The binder, an antibody Fv, covers a face of the archaeal transcription factor Pcc1 where helix runs alongside strand. This surface is largely hydrophobic, with charged and polar side chains around it.

Target sequence: MGLSSEKEKLGIEFTFKLSLPSKRHAEIVYKAIKPETLTPPSYRSRASISMENTTITLKITATDFTSLRAAVNSFLKLLKVSKELIDNLKR

Starting design: VH: EVQLVESGGGLVQPGGSLRLSCAASGFTFTRNLNHWVRQAPGKGLEWLGEIDLYNGNTDYADSVKGRFTISADTSKNTAYLQMNSLRAEDTAVYYCARHRYGEIFAGFSYWGQGTLVTVSS VL: DIQMTQSPSSLSASVGDRVTITCRASQDIFNFLAWYQQKPGKAPKLLIYSASSLQSGVPSRFSGSGSGTDFTLTISSLQPEDFATYYCQQVLDLPLTFGQGTKVEIK

The two are predicted to dock like this:
């Protein structure tokens, strides 16, 4: 029954890619963000995150532009916080 | 061919009202945002607000919130800017602008030619 | 609100010169930055989106760089048709905001 495939075509899609300094950095960011993609901020948007080597790919789909902008800003803020935490741990 | 054409500019007294139109043609997709941007003579660009053409949601810059209203008639492919309580500092060329197909983070690919609004006694 | 500050406000240059214009955001905007060219009496024209991606039909002498808060537009060899005013714009968060513009004039 692939619920995330044809029934969830929300019509608007955004993709953001981020290259990080190492696989370890990418893994930390991925683990911090992944849970948030499982419980999106509204029913009007969906998010997924993937990692390949040092690159994180965030995909967001939404039913309208207000929801897309809100989801993008929410996830980018999480991404920024996750990176700042990594930087602080490295001292 | 994609086009945006503004109309409705002119001379109006302070405290007056004016409605601008932005007629769109040649767009092959149904989802976009329509933005209004103004430029006072010899000055820079100022974003005024937007309308989501799919659901009608609007957002405004603080400088015009409460005085300006953005609307659209999708059956006519036209967006509108209703300007009320006009002031001298509202004198500007008014542009409408749109993104390429749903790419709201990629800037404005399409602009109209602009329409001049002069607010003077 | 995210404020965008351009530098310089104006510059004079000769055909063939390398020109750089900078834009600074008051907070991190990642790569959500556009550059526009505007000639007198005309609407702005999109040159660069996503900080460094060249819009279709724009000559390759235009390039953009930067991320976060500091961004640069470069014209590698200025042509007669490049004398214009240039604006940056952040497209991350509302209200959308432009820099104050940089006028490039003939020396």
């Amino acid at each position: 029954m692939g619920l995330s495939s044809e029934k969830e075509k929300l019509g608007i899609e955004f993709t953001f890619k981020l290259s990080l300094p190492s696989k370890r950095h990418a893994e930390i960011v991925y683990k911090a963000i992944k849970p948030e993609t499982l419980t999106p901020p509204s029913y009007r948007s969906r998010a997924s995150i993937s990692m390949e080597n040092t690159t994180i790919t965030l995909k967001i789909t939404a039913t309208d532009f207000t929801s897309l902008r809100a989801a993008v800003n929410s996830f980018l803020k999480l991404l920024k916080v996750s990176k700042e935490l990594i930087d602080n741990l490295k001292r | 061919e994609v086009q945006l054409v503004e109309s409705g500019g002119g001379l109006v007294q302070p405290g007056g009202s004016l409605r601008l139109s932005c007629a769109a043609s040649g767009f092959t997709f149904t989802r976009n945002l329509n933005h209004w941007v103004r430029q006072a003579p010899g000055k820079g660009l100022e974003w005024l607000g937007e309308i989501d053409l799919y659901n009608g949601n609007t957002d405004y810059a603080d400088s015009v919130k409460g005085r300006f209203t953005i609307s659209a008639d999708t059956s006519k492919n036209t967006a509108y800017l209703q300007m009320n309580s006009l002031r001298a500092e509202d004198t500007a060329v008014y542009y409408c602008a749109r993104h390429r197909y749903g790419e709201i983070f990629a800037g404005f690919s399409y602009w109209g030619q602009g329409t001049l609004v002069t607010v003077s006694s | 609100d995210i404020q965008m500050t351009q530098s310089p406000s104006s510059l004079s240059a000769s055909v063939g010169d390398r020109v750089t214009i900078t834009c600074r955001a008051s907070q991190d905007i990642f790569n959500f930055l556009a550059w526009y060219q505007q000639k007198p009496g005309k609407a702005p024209k999109l040159l660069i989106y996503s900080a460094s991606s060249l819009q279709s039909g724009v000559p390759s002498r235009f390039s953009g760089s930067g991320s976060g808060t500091d961004f640069t537009l470069t014209i590698s060899s200025l042509q007669p048709e490049d004398f214009a005013t240039y604006y940056c714009q952040q497209v991350l968060d509302l209200p959308l905001t432009f820099g104050q513009g940089t006028k490039v004039e003939i020396k």

All structures and changes in binding described here are computed, and none has been measured. Residues are numbered sequentially along each chain, not by an antibody scheme. Each variant is made from the running best and compared with it.

## Variant 1: light-chain Leu94

With light-chain Leu94 to Tyr, the modelled complex seems much more loosely bound. Leu94, in CDR-L3, rests against the target's Arg69, whereas the variant cannot be placed reliably. A longer, rigid ring may not fit beside that arginine. The starting design remains the running best.

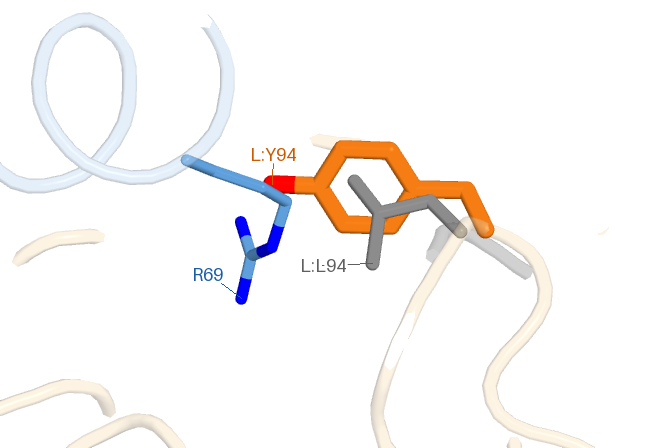
Light-chain Leu94 to Tyr, overlaid on the earlier pose near target Arg69, with the old side chain gray, the new one orange and the target blue. In every panel, a dashed line is a polar contact in that particular model; the text goes by what most predictions agree on, which may be fewer bonds.

## Variant 2: heavy-chain Asn32

Should heavy-chain Asn32 become Ser, recognition of the target is predicted to deteriorate sharply. Asn32, in CDR-H1, only grazes the target's Phe65, yet with serine the binding position becomes uncertain. So slight a contact does not explain the loss. The edit is dropped.

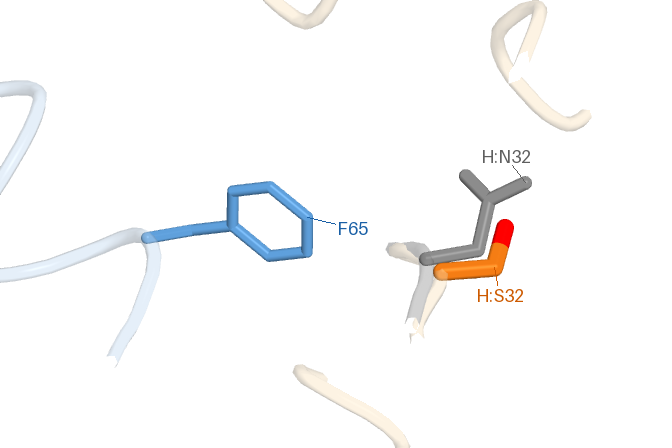
Heavy-chain Asn32 to Ser, overlaid on the earlier pose near target Phe65.

## Variant 3: heavy-chain Asn55 and Phe105, light-chain Phe30

For heavy-chain Asn55 to Ser and Phe105 to Tyr with light-chain Phe30 to Tyr, the model expects binding to fall steeply. Heavy-chain Phe105 lies among the target's Phe14, Leu68, Arg69 and Val72, and light-chain Phe30 against its Phe16 and Leu76. Heavy-chain Asn55 just brushes target Asp64.

No dependable arrangement emerges for the variant. Burying hydroxyl groups in hydrophobic patches could be costly, but no single edit can be blamed. None is kept.

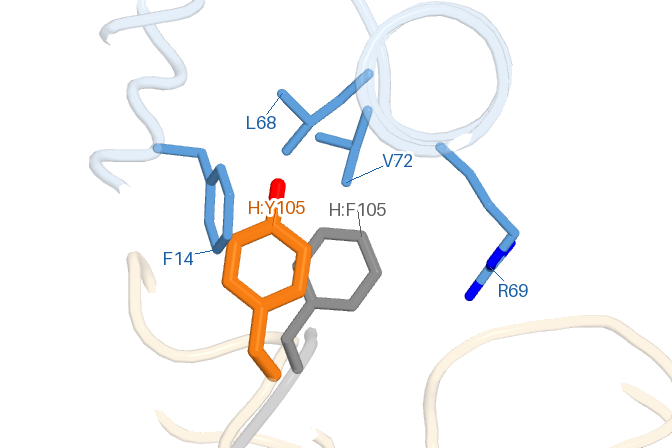
Heavy-chain Phe105 to Tyr, overlaid on the earlier pose near target Phe14, Leu68, Arg69 and Val72.

## Variant 4: heavy-chain Glu50, Asp52 and Asn55

With heavy-chain Glu50 to Asp, Asp52 to Ile and Asn55 to Ser, all in CDR-H2, the predicted complex seems far looser. Glu50 forms a salt bridge with the target's Arg69, and Asp52 hydrogen-bonds to the backbone of its Phe65. A shorter acid may fall short of the arginine, and an isoleucine side chain cannot hydrogen-bond. The variant's placement is too uncertain to check either idea, and the edits are discarded.

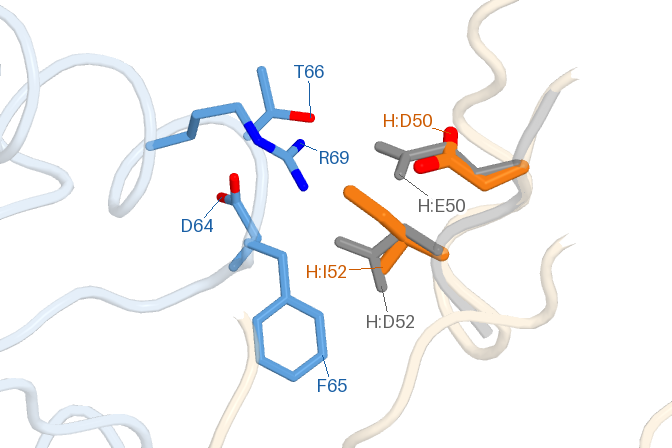
Heavy-chain Asp52 to Ile and Glu50 to Asp, overlaid on the earlier pose near target Asp64, Phe65, Thr66 and Arg69.

## Variant 5: heavy-chain Arg31

Should heavy-chain Arg31 become Tyr, predicted recognition deteriorates badly. This CDR-H1 arginine hydrogen-bonds to the backbone of the target's Leu10 and lies against its Ile12 and Phe65. The variant has no trustworthy fit, perhaps because tyrosine lacks the flexible reach to do both jobs. Arg31 stays.

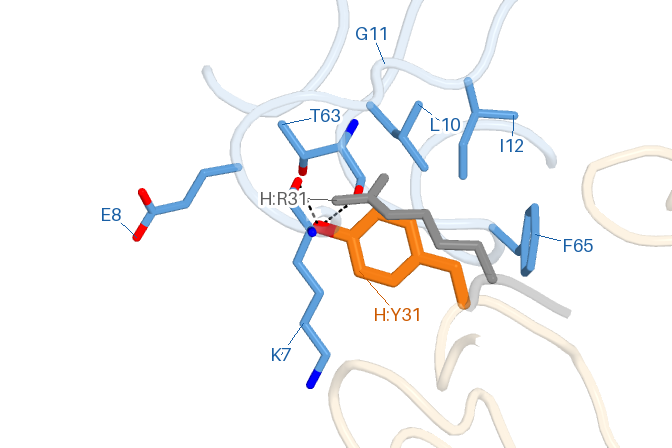
Heavy-chain Arg31 to Tyr, with target Leu10, Ile12, Phe65 and nearby residues.

## Variant 6: heavy-chain Asn32

For heavy-chain Asn32 to Tyr, the model expects a large fall in binding. The asparagine's glancing contact with target Phe65 gives way to an unresolved binding position. A large side chain fails here as a small one does, so lack of bulk seems not to be the issue. The edit is dropped.

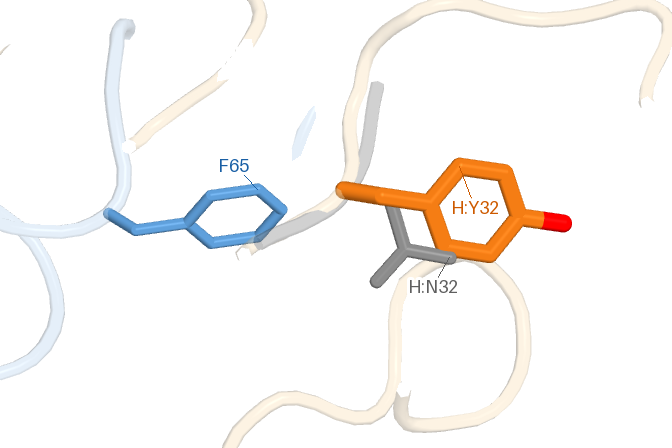
Heavy-chain Asn32 to Tyr, overlaid on the earlier pose near target Phe65.

## Variant 7: heavy-chain Asn32

With heavy-chain Asn32 to Thr, the computed complex seems much more weakly bound. Threonine is polar and close to asparagine in size, but again the binder cannot be placed with confidence. Since Asn32 hardly meets target Phe65, its amide may instead shape CDR-H1 for the neighbouring Arg31 and Leu33. The asparagine is retained.

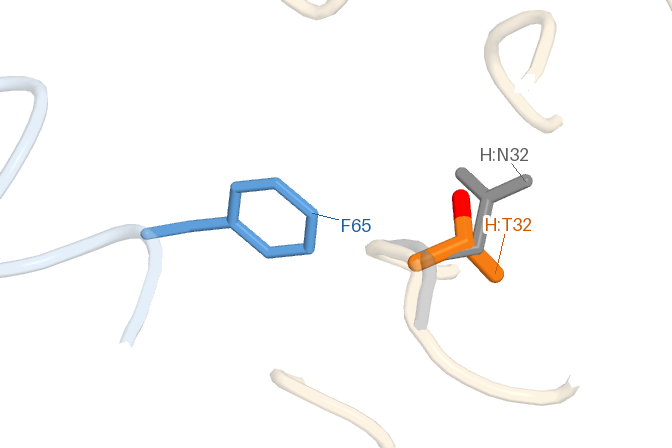
Heavy-chain Asn32 to Thr, overlaid on the earlier pose near target Phe65.

## Variant 8: light-chain Leu92

Should light-chain Leu92 become Thr, recognition is expected to deteriorate. The CDR-L3 leucine skims the target's Arg69, Asn73 and Leu76. Thr92 makes a backbone hydrogen bond to target Asn73, but heavy-chain Phe105 loses target Leu68 and light-chain Phe30 loses target Phe16. The new bond apparently does not repay the lost hydrophobic contact, and the edit is not kept.

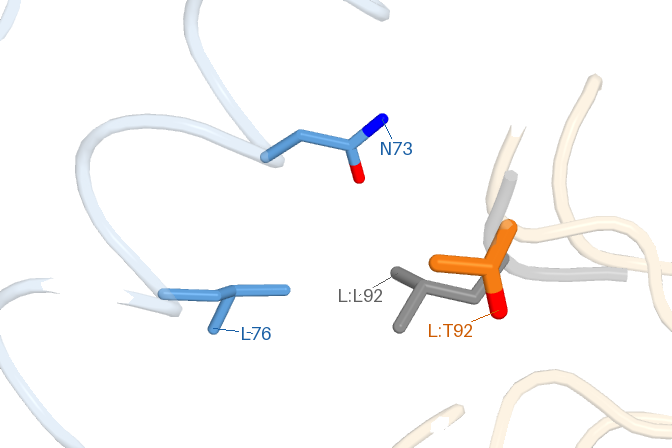
Light-chain Leu92 to Thr, with target Asn73 and Leu76.

## Variant 9: heavy-chain Ile104

For heavy-chain Ile104 to Met, the model expects binding to hold about level. In CDR-H3, methionine keeps isoleucine's contacts with the target's Phe65 and Leu68 and adds its Arg69. Heavy-chain Asp52 trades side-chain contact with target Phe65 for hydrogen bonds to target Thr66, and heavy-chain Tyr54 meets target Asp64. Either aliphatic side chain seems to suit the site, and the running best is unchanged.

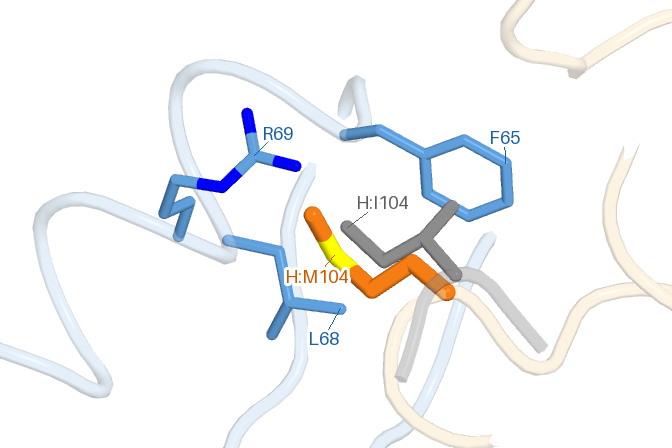
Heavy-chain Ile104 to Met, with target Phe65, Leu68 and Arg69.

## Variant 10: heavy-chain Leu33

With heavy-chain Leu33 to Phe, the modelled complex seems far more loosely bound. Leu33, in CDR-H1, sits against the target's Phe65, while the variant finds no convincing position. Aromatic rings often pair well, but here a second ring probably lacks room. The edit is dropped.

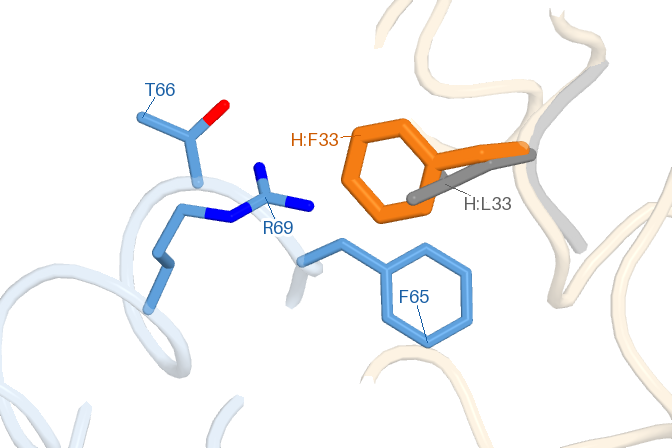
Heavy-chain Leu33 to Phe, overlaid on the earlier pose near target Phe65, Thr66 and Arg69.

## Variant 11: light-chain Leu92

Should light-chain Leu92 become Pro, predicted recognition continues essentially unaltered. Proline still skims the target's Arg69 and Asn73, though no longer its Leu76, and heavy-chain Asp52 and Tyr54 shift as in variant 9. The hydrophobic contacts lost with threonine survive, so preserving those may matter more than this residue's own contacts. The starting design is still the running best.

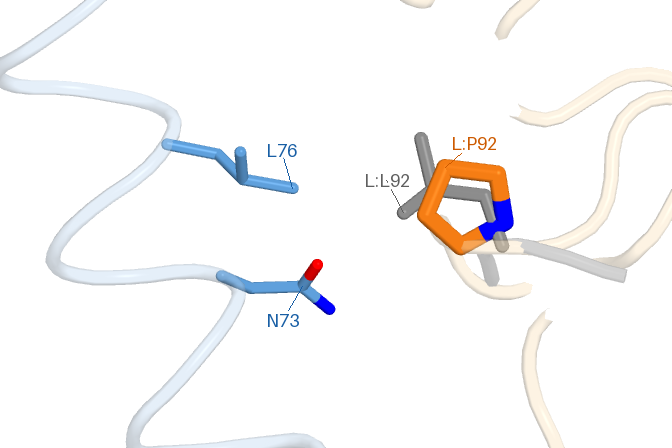
Light-chain Leu92 to Pro, with target Asn73 and Leu76.

## Variant 12: heavy-chain His99

For heavy-chain His99 to Asn, the model expects binding to rise. Neither side chain touches the target consistently, so contacts do not explain the gain. Asparagine might help settle CDR-H3, which carries Ile104 and Phe105. This variant becomes the running best.

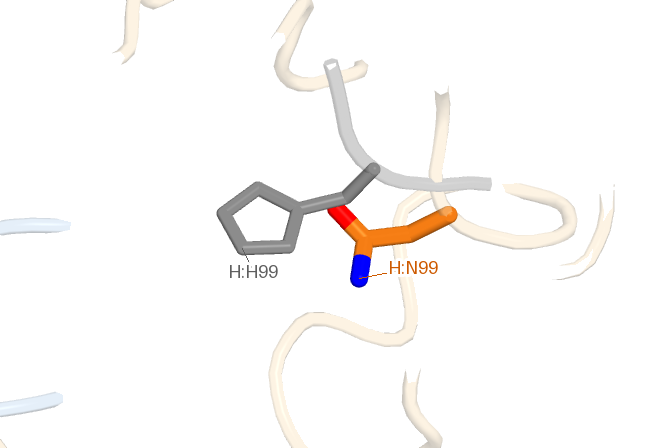
Heavy-chain His99 to Asn, with no target residue close enough to draw.

## Variant 13: light-chain Phe30

With light-chain Phe30 to Trp, the predicted complex seems more tightly bound. In the running best, this CDR-L1 phenylalanine touches the target's Phe16, Leu76, Leu79 and Lys80. Tryptophan keeps these and reaches target Leu18, suggesting that the larger ring covers the hydrophobic patch better.

Light-chain Asp28 also gains a salt bridge with target Lys80, and the backbones of light-chain Val91 and Leu92 hydrogen-bond to target Arg69. The edit is carried forward.

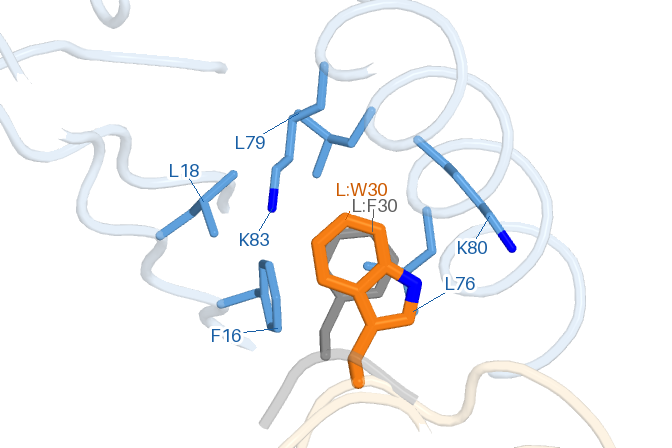
Light-chain Phe30 to Trp, with target Phe16, Leu18, Leu76, Leu79, Lys80 and Lys83.

## Variant 14: heavy-chain Ile104

Should heavy-chain Ile104 become Phe, recognition is predicted to deteriorate greatly. Ile104 now touches the target's Phe65, Leu68 and Arg69. Phenylalanine gives up Arg69 and reaches target Ile12 and Glu13.

Heavy-chain Asn55 gains a hydrogen bond to target Asp64, but heavy-chain Asp52 comes close to that like charge. Heavy-chain Arg31 loses a hydrogen bond to the backbone of target Thr63, light-chain Asp28 loses its salt bridge, and light-chain Phe32 leaves target Val72. Unlike flexible methionine, the ring seems to push the interface out of register. Ile104 stays.

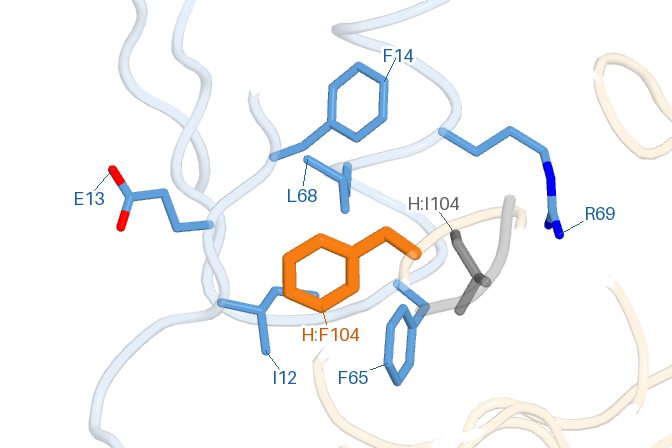
Heavy-chain Ile104 to Phe, with target Ile12, Glu13, Phe14, Phe65, Leu68 and Arg69.

## Variant 15: heavy-chain Leu33 and Tyr54, light-chain Asp28

For heavy-chain Leu33 to Val and Tyr54 to Leu with light-chain Asp28 to Tyr, the model expects binding to rise. Heavy-chain Val33 keeps contact with target Phe65. Heavy-chain Tyr54 has no lasting contact, whereas Leu54 settles against the target's Ile12, Asp64 and Phe65. Light-chain Tyr28 lies along target Lys80 in place of the salt bridge.

Heavy-chain Asp52 gains hydrogen bonds to target Thr66 while nearing target Asp64. Heavy-chain Arg31 loses target Ile12 and Thr63, and light-chain Phe32 loses target Val72. A closer fit around target Phe65 may outweigh these costs, but the edits cannot be credited separately. All three enter the running best.

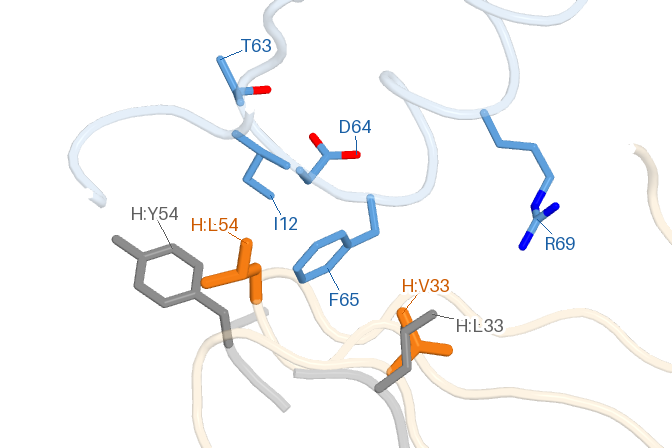
Heavy-chain Tyr54 to Leu and Leu33 to Val, with target Ile12, Thr63, Asp64, Phe65 and Arg69.

## Variant 16: heavy-chain Thr28 and Asp52, light-chain Trp30

With heavy-chain Thr28 to Ile and Asp52 to Leu plus light-chain Trp30 to Phe, the computed complex seems much looser. Heavy-chain Thr28 makes no regular contact, but Asp52 hydrogen-bonds to the target's Phe65 and Thr66. Light-chain Trp30 spans from target Phe16 and Leu18 to Lys83.

The variant cannot be placed reliably. Leucine removes the charge near target Asp64 but also the side-chain hydrogen bonding, and phenylalanine undoes an earlier gain. Both may contribute, and none of the edits is kept.

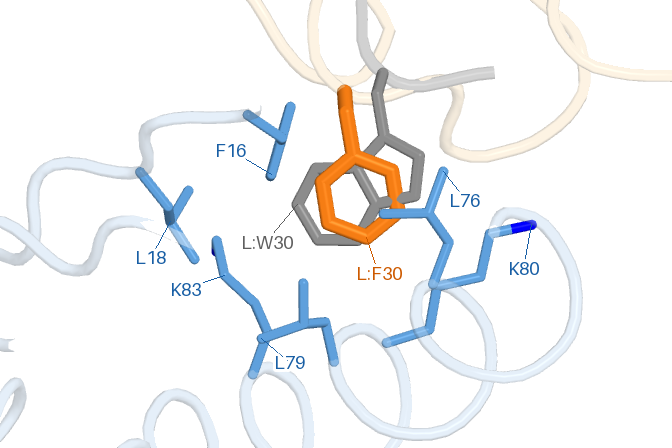
Light-chain Trp30 to Phe, with target Phe16, Leu18, Leu76, Leu79, Lys80 and Lys83.

## Variant 17: heavy-chain Tyr101 and Phe105, light-chain Leu96

Should heavy-chain Tyr101 become Pro, heavy-chain Phe105 become Leu and light-chain Leu96 become Arg, predicted recognition deteriorates severely, leaving the binding position in doubt. Heavy-chain Tyr101 has no consistent contact, though proline could bend CDR-H3. Leucine may underfill the site that heavy-chain Phe105 occupies between target Phe14, Leu68, Arg69 and Val72. Light-chain Leu96 grazes target Arg69, which another arginine could repel. These possibilities cannot be separated, and the edits are dropped.

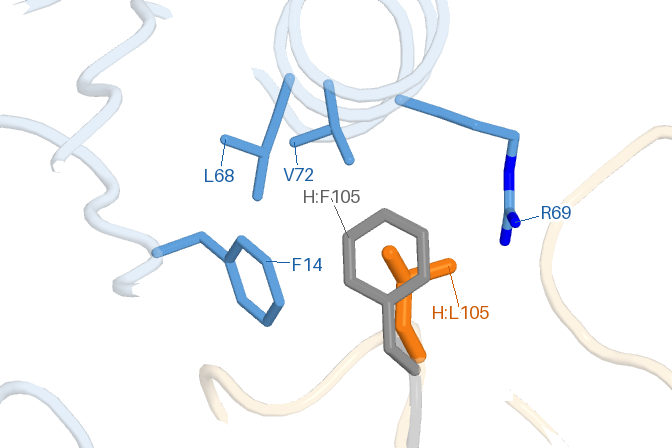
Heavy-chain Phe105 to Leu, overlaid on the earlier pose near target Phe14, Leu68, Arg69 and Val72.

## What the target wants

The best design overall is variant 15, carrying heavy-chain Leu33 to Val, Tyr54 to Leu and His99 to Asn, with light-chain Asp28 to Tyr and Phe30 to Trp. It is predicted to bind far better than the start, and its interface is modelled with confidence.

Final design: VH: EVQLVESGGGLVQPGGSLRLSCAASGFTFTRNVNHWVRQAPGKGLEWLGEIDLLNGNTDYADSVKGRFTISADTSKNTAYLQMNSLRAEDTAVYYCARNRYGEIFAGFSYWGQGTLVTVSS VL: DIQMTQSPSSLSASVGDRVTITCRASQYIWNFLAWYQQKPGKAPKLLIYSASSLQSGVPSRFSGSGSGTDFTLTISSLQPEDFATYYCQQVLDLPLTFGQGTKVEIK

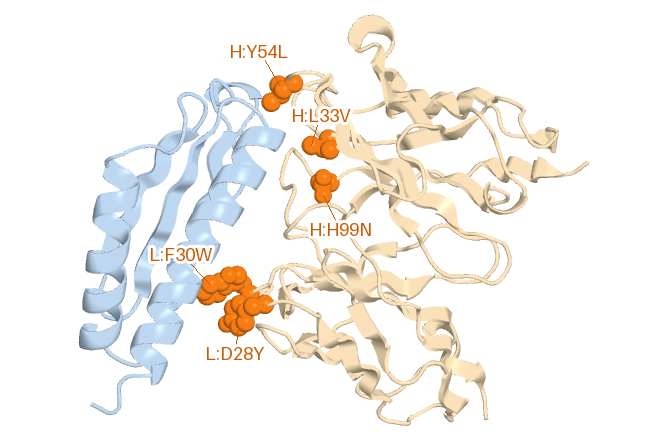
The whole final complex, with the target pale blue, the binder pale orange and the side chains that differ from the start as orange spheres.

The predictions favor aliphatic side chains around the target's Phe65, supplied by heavy-chain Val33, Leu54 and Ile104. They favor aromatic rings over the patch running from target Phe14 and Val72 to Leu18 and Leu79: heavy-chain Phe105, light-chain Phe32 and especially light-chain Trp30, whose benefit is seen on its own.

Polar contacts complete the modelled interface. Heavy-chain Arg31 reaches the backbone of target Lys9, heavy-chain Asp52 bonds to target Phe65 and Thr66, and heavy-chain Asn55 bonds to target Asp64. The backbone of light-chain Val91 and Leu92 holds target Arg69, with light-chain Leu94 alongside. The predictions also favor asparagine at heavy-chain positions 32 and 99, despite little or no target contact.

They disfavor the aromatic replacements tried at heavy-chain positions 31, 32, 33 and 104 and light-chain position 94, as well as threonine at light-chain position 92. Replacing heavy-chain Asp52 or Phe105 also looks risky, although those positions are tested only alongside other edits.